Researcher: The target is a Single Cache domain-containing protein from Noviherbaspirillum denitrificans: MSRLSSVFIGVAVLCSAQSALAETERESEVKQLVKKAAAHIKTNGLDKACKDFSSTDTGFLKGELYVFVQDVNIKVLCHPTNARLVGKELLDLKDADGKAFNHEMAELAKSKGSGWITYRWPNPVTQQIGTKTTYIERVGDMIVGSGIYK

The starting binder is a nanobody: QVQLVESGGGSVQAGGSLRLSCAASGYTSSIDQYGWFRQAPGKEREGVAALDLIRLLRYYADSVKGRFTVSLDNAKNTVYLQMNSLKPEDTALYYCAAKVKALTISTRPEDYDYWGQGTQVTVSA

Predicted structure:
Amino acid sequence: MSRLSSVFIGVAVLCSAQSALAETERESEVKQLVKKAAAHIKTNGLDKACKDFSSTDTGFLKGELYVFVQDVNIKVLCHPTNARLVGKELLDLKDADGKAFNHEMAELAKSKGSGWITYRWPNPVTQQIGTKTTYIERVGDMIVGSGIYK
Amino acid sequence: QVQLVESGGGSVQAGGSLRLSCAASGYTSSIDQYGWFRQAPGKEREGVAALDLIRLLRYYADSVKGRFTVSLDNAKNTVYLQMNSLKPEDTALYYCAAKVKALTISTRPEDYDYWGQGTQVTVSA
């Protein structure tokens, strides 16, 4: 009785863990990309790093995965999928659902230095508004971010 | 400064199609939103469509939704208004407009900073 119950419980837990590991792996990839980008900025300076973030052969831009950089007041410094954004001050920008996501992003950077934020944003592959989950990390007076679309 | 020049207006029978063009020049990187407006004789200028370049959102007035499509050619700095299934009620002078520092979408004429001279669209029964 107890042996059979333990086996069934173990199988159910394994199936659930495989699902969670797949989601964790996508999130881990985003975190690793952001950490790699932050190190790249520190080593090579922002101008060089921004050019590399916009190139498909440097490991920073693939499919819908890209790196953006803002200052802590949400002035855009690098944006590989919409160059029109560079230099704009977007603190008060609201997403398609009216969310003040950049106020949340600035507060997250200030209070915790890193974390996740979800908002509505254009997907550069589909050219449609999607739900983006973004990891950010503060680097000095900058915020480095990347995300995945659900 | 920004200059806007519309073209593509003309006369067409009801049910026909036209494509308007708006060529932007000058400091076009400052433009955050384009709008298409129209003014029929004796009426106020009304918003027809808008294109938000920050979030890539499009707006259409209820009277044109499903018939009109706004698009942008970034390389040419040219905004288009594709008008299908045209009705006599669409007869108007059509204006292209541009808004700088647009953190929200607007369809009000008074919120736009730069205007073209307009192009006439005439739809006969």

How does it sit, numbering each chain sequentially rather than by an antibody scheme?

Modeller: Every structure and binding outcome here is computed, not measured. In CDR2, binder L53 makes a backbone hydrogen bond to target N82 and rests against R84. Binder I54 lies on target L85, K88 and L93, while R55 meets L93 and W121 and hydrogen-bonds to the K94 backbone. Binder L56 covers target P122, and L57 touches A96 and I129.

In CDR1, the T28 and I31 backbones hydrogen-bond to target R84, and D32 forms a salt bridge with K88. Framework N74 also bonds to target R84, and CDR3's L103 touches target D92 and L93.

Researcher: What comes of L56→F and L57→I in CDR2, with A102→S in CDR3?

Modeller: Predicted affinity rises, and this becomes the parent sequence. F56 stays on target P122, plausibly helping because aromatic rings stack well against proline. I57 keeps target A96 but loses I129, and position 102 still has no stable contact. Binder L103 trades target D92 for L90, T28 loses its bond, and D32 retains only its salt bridge. No single substitution can take the credit.

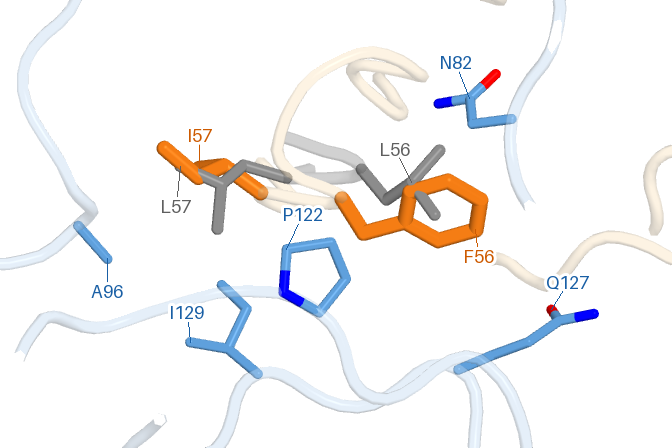
L56→F and L57→I near target A96, P122 and I129, with old side chains gray, new ones orange and target residues blue. The close-ups each come from a single predicted structure, whose polar contacts are dashed; the text counts only contacts that most of the models share.

Researcher: And S29→D in CDR1, with F56→G and R58→T in CDR2?

Modeller: The calculation strongly disfavors this step. Without a side chain, G56 only grazes target P122 and I129, and T58 loses the hydrogen bond R58 makes to the target Q127 backbone. Position 29 remains marginal. Either CDR2 loss could matter.

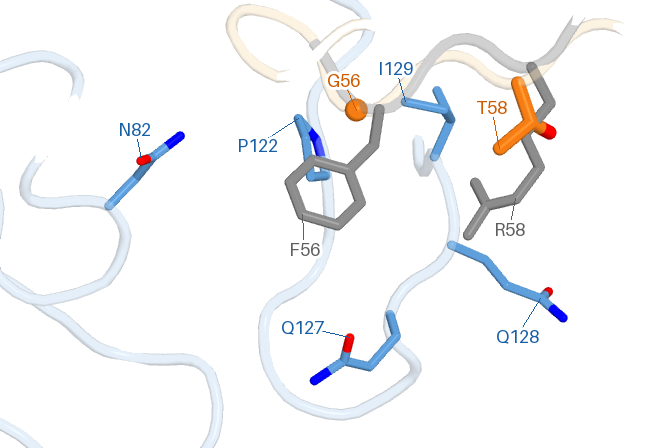
F56→G and R58→T beside target P122, Q127 and I129.

Researcher: What about S29→P, I54→F and R58→H?

Modeller: That variant is much less likely to bind, by the model. It has no reliable placement, so contacts cannot explain why. Proline may constrain CDR1, or phenylalanine may fit poorly where I54 meets target L85, K88 and L93.

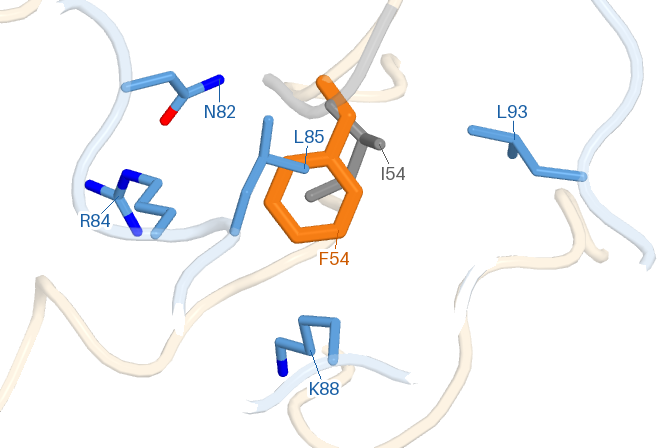
I54→F among target L85, K88 and L93.

Researcher: How do I31→W, D32→Y and F56→T fare?

Modeller: Predicted affinity falls sharply, and the pose is uncertain. Tyrosine cannot reproduce D32's salt bridge to target K88, and threonine offers target P122 less surface than a ring does. Both are possible causes.

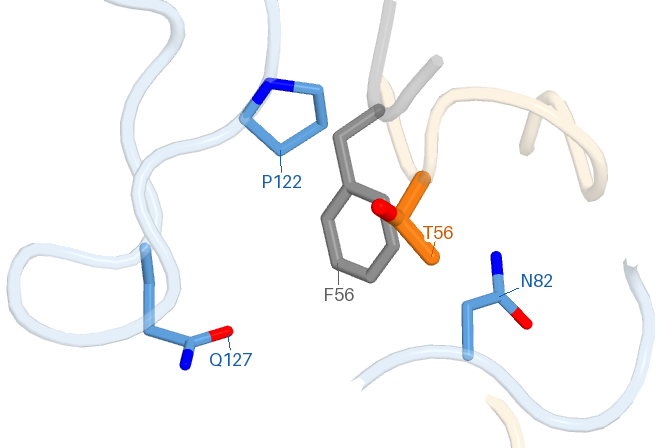
F56→T near target N82, P122 and Q127.

Researcher: Take one in each loop: Y34→F, L53→A and L103→W.

Modeller: This outperforms in silico and becomes the parent sequence. W103 spans target L90 and L93, where leucine reached only L90, suggesting that a broad ring suits this hydrophobic patch. A53 keeps both the backbone bond to target N82 and the contact with R84, which F34 now brushes. Hydrogen bonds also form from the binder's T28 and S29 backbones to target R84 and K88 respectively, and from N74 to N82, so the gain may be distributed.

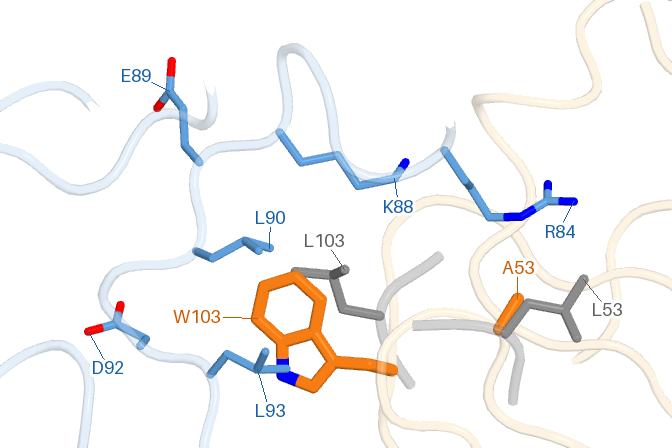
L103→W and L53→A with target R84, L90 and L93.

Researcher: What happens with I31→F, R55→N and I57→V?

Modeller: They are predicted to be very damaging together. F31 preserves the backbone bond to target R84, and binder F34 settles against that residue. N55 keeps target K94 and W121 but loses L93, while V57 keeps A96 without I129. The shorter CDR2 side chains may leave too much nonpolar surface uncovered.

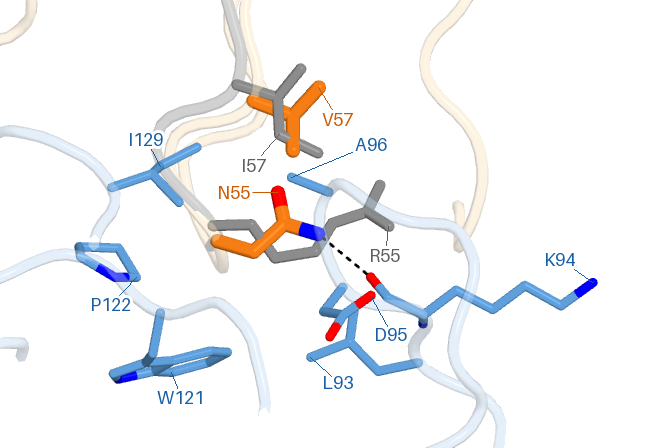
R55→N and I57→V against target L93, K94, A96, W121 and I129.

Researcher: And S29→G, A53→L and F56→M?

Modeller: The step underperforms in silico. G29 loses the backbone bond to target K88, and binder N74 loses its bond to N82. L53 and M56 keep the same partners as their predecessors, so the cost may lie in those lost bonds or in a subtler change of fit.

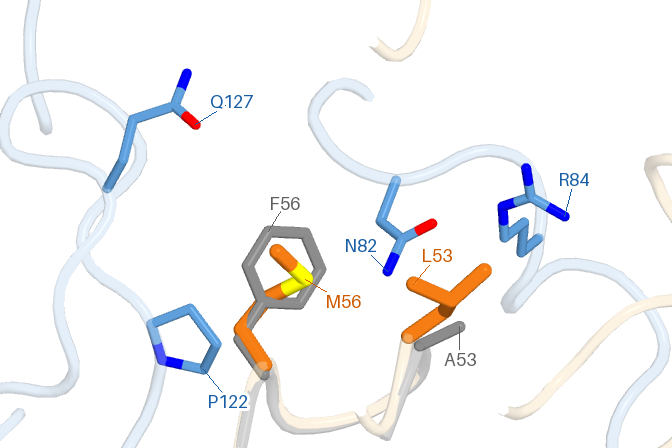
F56→M and A53→L near target N82, R84 and P122.

Researcher: What do S29→T, I31→Y and I54→K do?

Modeller: They are heavily disfavored by the calculation, with no dependable pose. In the parent sequence, I54 sits against target L85 and L93, between R84 and K88. Lysine would bring positive charge into a greasy site with positive neighbors, a plausible liability.

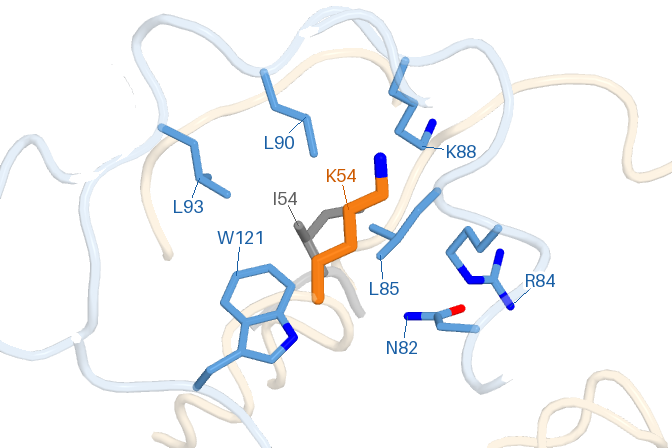
I54→K, with the variant laid onto the parent sequence's pose, among target R84, L85, K88 and L93.

Researcher: Consider D32→G, F34→Y and R58→Y.

Modeller: Binding becomes far less likely, by the model, and the placement is unresolved. The substitutions remove the side chains that bond to target K88 and Q127. Y34 merely restores the starting residue, making it a weaker suspect.

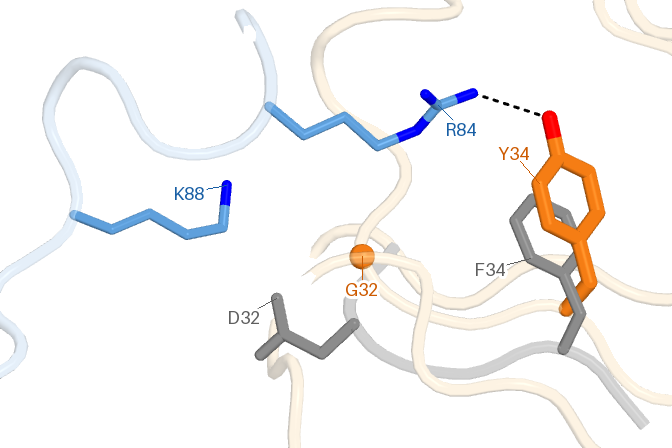
F34→Y and D32→G beside target R84 and K88.

Researcher: How about I31→L, A53→W and F56→P?

Modeller: Predicted affinity drops steeply. Without a trustworthy pose, the reasons are conjecture: tryptophan may crowd target N82 and R84, while proline removes the aromatic ring from target P122 and restricts the CDR2 backbone.

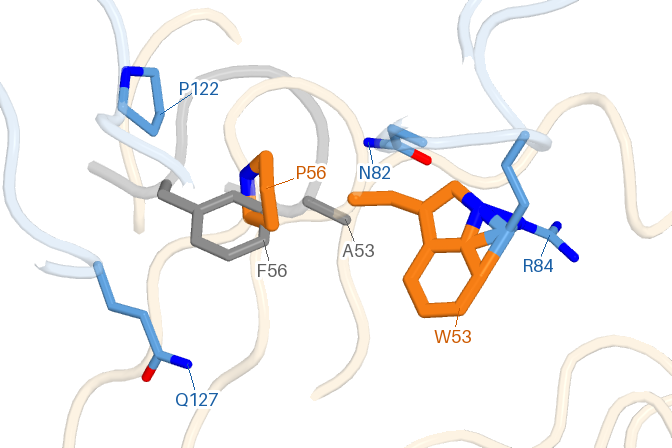
A53→W and F56→P with target N82, R84 and P122.

Researcher: Suppose D32→G and R58→Y come with F34→D instead?

Modeller: This underperforms badly in silico, again with no settled pose. Seeing that with either tyrosine or aspartate at 34 points toward the shared substitutions, perhaps the loss of the salt bridge to target K88, though it doesn't separate them.

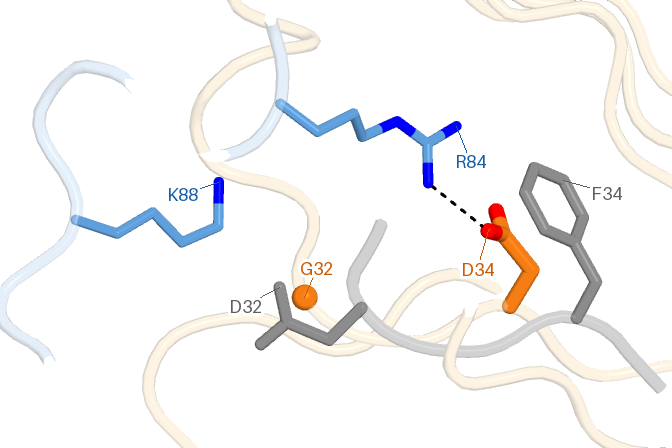
F34→D and D32→G near target R84 and K88.

Researcher: What of S29→D and Q33→M in CDR1, with R58→T?

Modeller: The combination is predicted to be advantageous and becomes the parent sequence. D29 exchanges the backbone bond to target K88 for contact with helical A83. Position 33 makes no lasting contact before or after, and T58 gives up the bond to target Q127. Binder N74 gains a bond to the target T81 backbone and W103 reaches K88, although I54 loses L93.

S29→D and R58→T appeared earlier alongside F56→G. That suggests glycine was the main problem there, though the parent sequence differed.

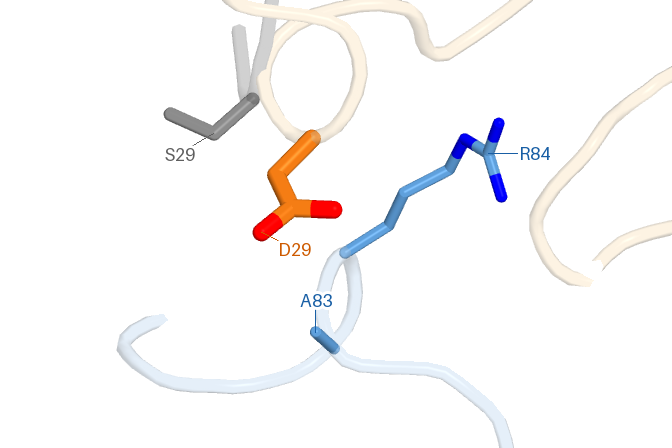
S29→D beside target A83 and R84.

Researcher: And I54→F, F56→V and I57→Q, all in CDR2?

Modeller: The calculation disfavors them by a wide margin. The binder shifts: F54 adds target N82 and L90, V56 lies on L93, D95, W121 and P122, and Q57 moves from A96 to L93. Other contacts appear, but binder A53 loses its bond to N82, and R55 leaves L93 and the K94 backbone, bonding to Q127. The new contacts apparently cannot replace the original CDR2 arrangement.

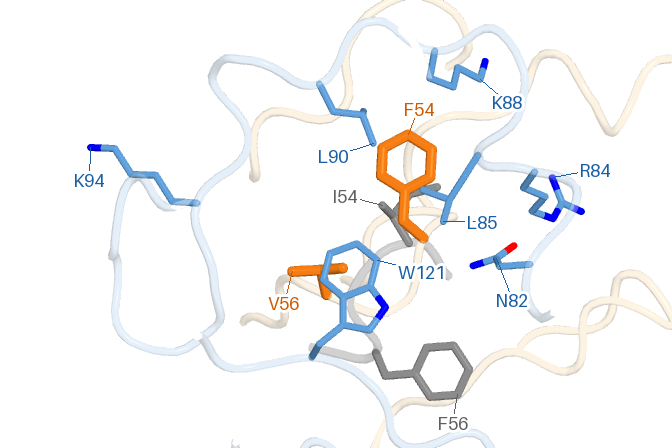
I54→F and F56→V among target N82, R84, L85, K88, L90 and W121.

Researcher: What follows from D29→N, I31→Y and R55→I?

Modeller: A large fall in predicted affinity, with no credible pose to inspect. Arginine can lie along target L93 and W121 while donating a hydrogen bond to the K94 backbone. Isoleucine's shorter, nonpolar side chain cannot do both, which may contribute.

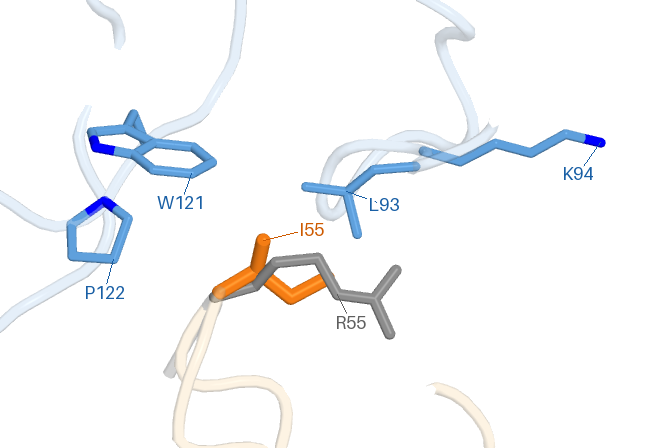
R55→I near target L93, K94 and W121.

Researcher: How do I31→V, F56→P and W103→G compare?

Modeller: They are predicted to be severely damaging. V31 keeps its backbone bond, but G103 abandons target K88, L90 and L93. P56 touches target W121, P122 and I129, while binder R55 loses K94 and W121, and I57 loses A96. Binder D73 picks up Q127, but that probably cannot offset both a disturbed CDR2 and the missing tryptophan.

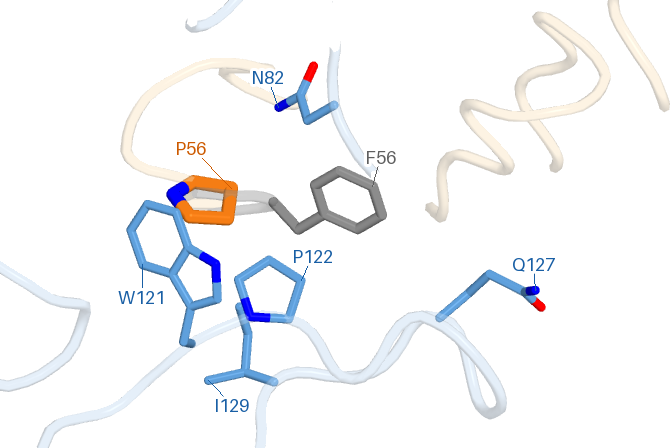
F56→P with target W121, P122, Q127 and I129.

Researcher: Which design is best overall?

Modeller: The parent sequence carrying S29→D, Q33→M, Y34→F, L53→A, L56→F, L57→I, R58→T, A102→S and L103→W. It far outperforms the start in silico, with a confidently predicted interface: QVQLVESGGGSVQAGGSLRLSCAASGYTDSIDMFGWFRQAPGKEREGVAALDAIRFITYYADSVKGRFTVSLDNAKNTVYLQMNSLKPEDTALYYCAAKVKSWTISTRPEDYDYWGQGTQVTVSA

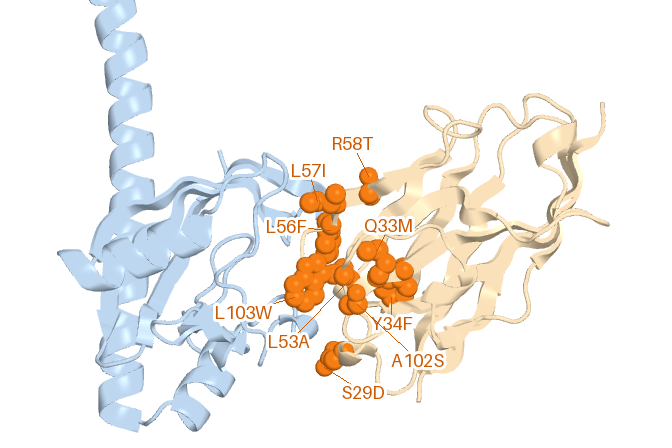
The whole final complex, target pale blue and binder pale orange, with side chains that differ from the start as orange spheres.

Researcher: So what does this target want from a binder?

Modeller: The substitutions came in groups, so individual preferences are inferences. In CDR2, the predictions favor a small residue at 53 with its backbone bonded to target N82, and an aliphatic I54 against R84, L85 and K88. They favor binder R55's long reach to target L93, W121 and K94, an aromatic F56 on P122, and a hydrophobic I57 on A96.

Around that core, they favor a broad W103 over target K88, L90 and L93, an acidic D32 facing K88, the I31 backbone bonded to R84, and a polar N74 linking T81, N82 and R84. Binder positions 29 and 58 appear to allow some change. The predictions argue against combinations that put charge or an aromatic ring at 54, shorten 55, strip the ring from 56 or 103, or remove the acid at 32.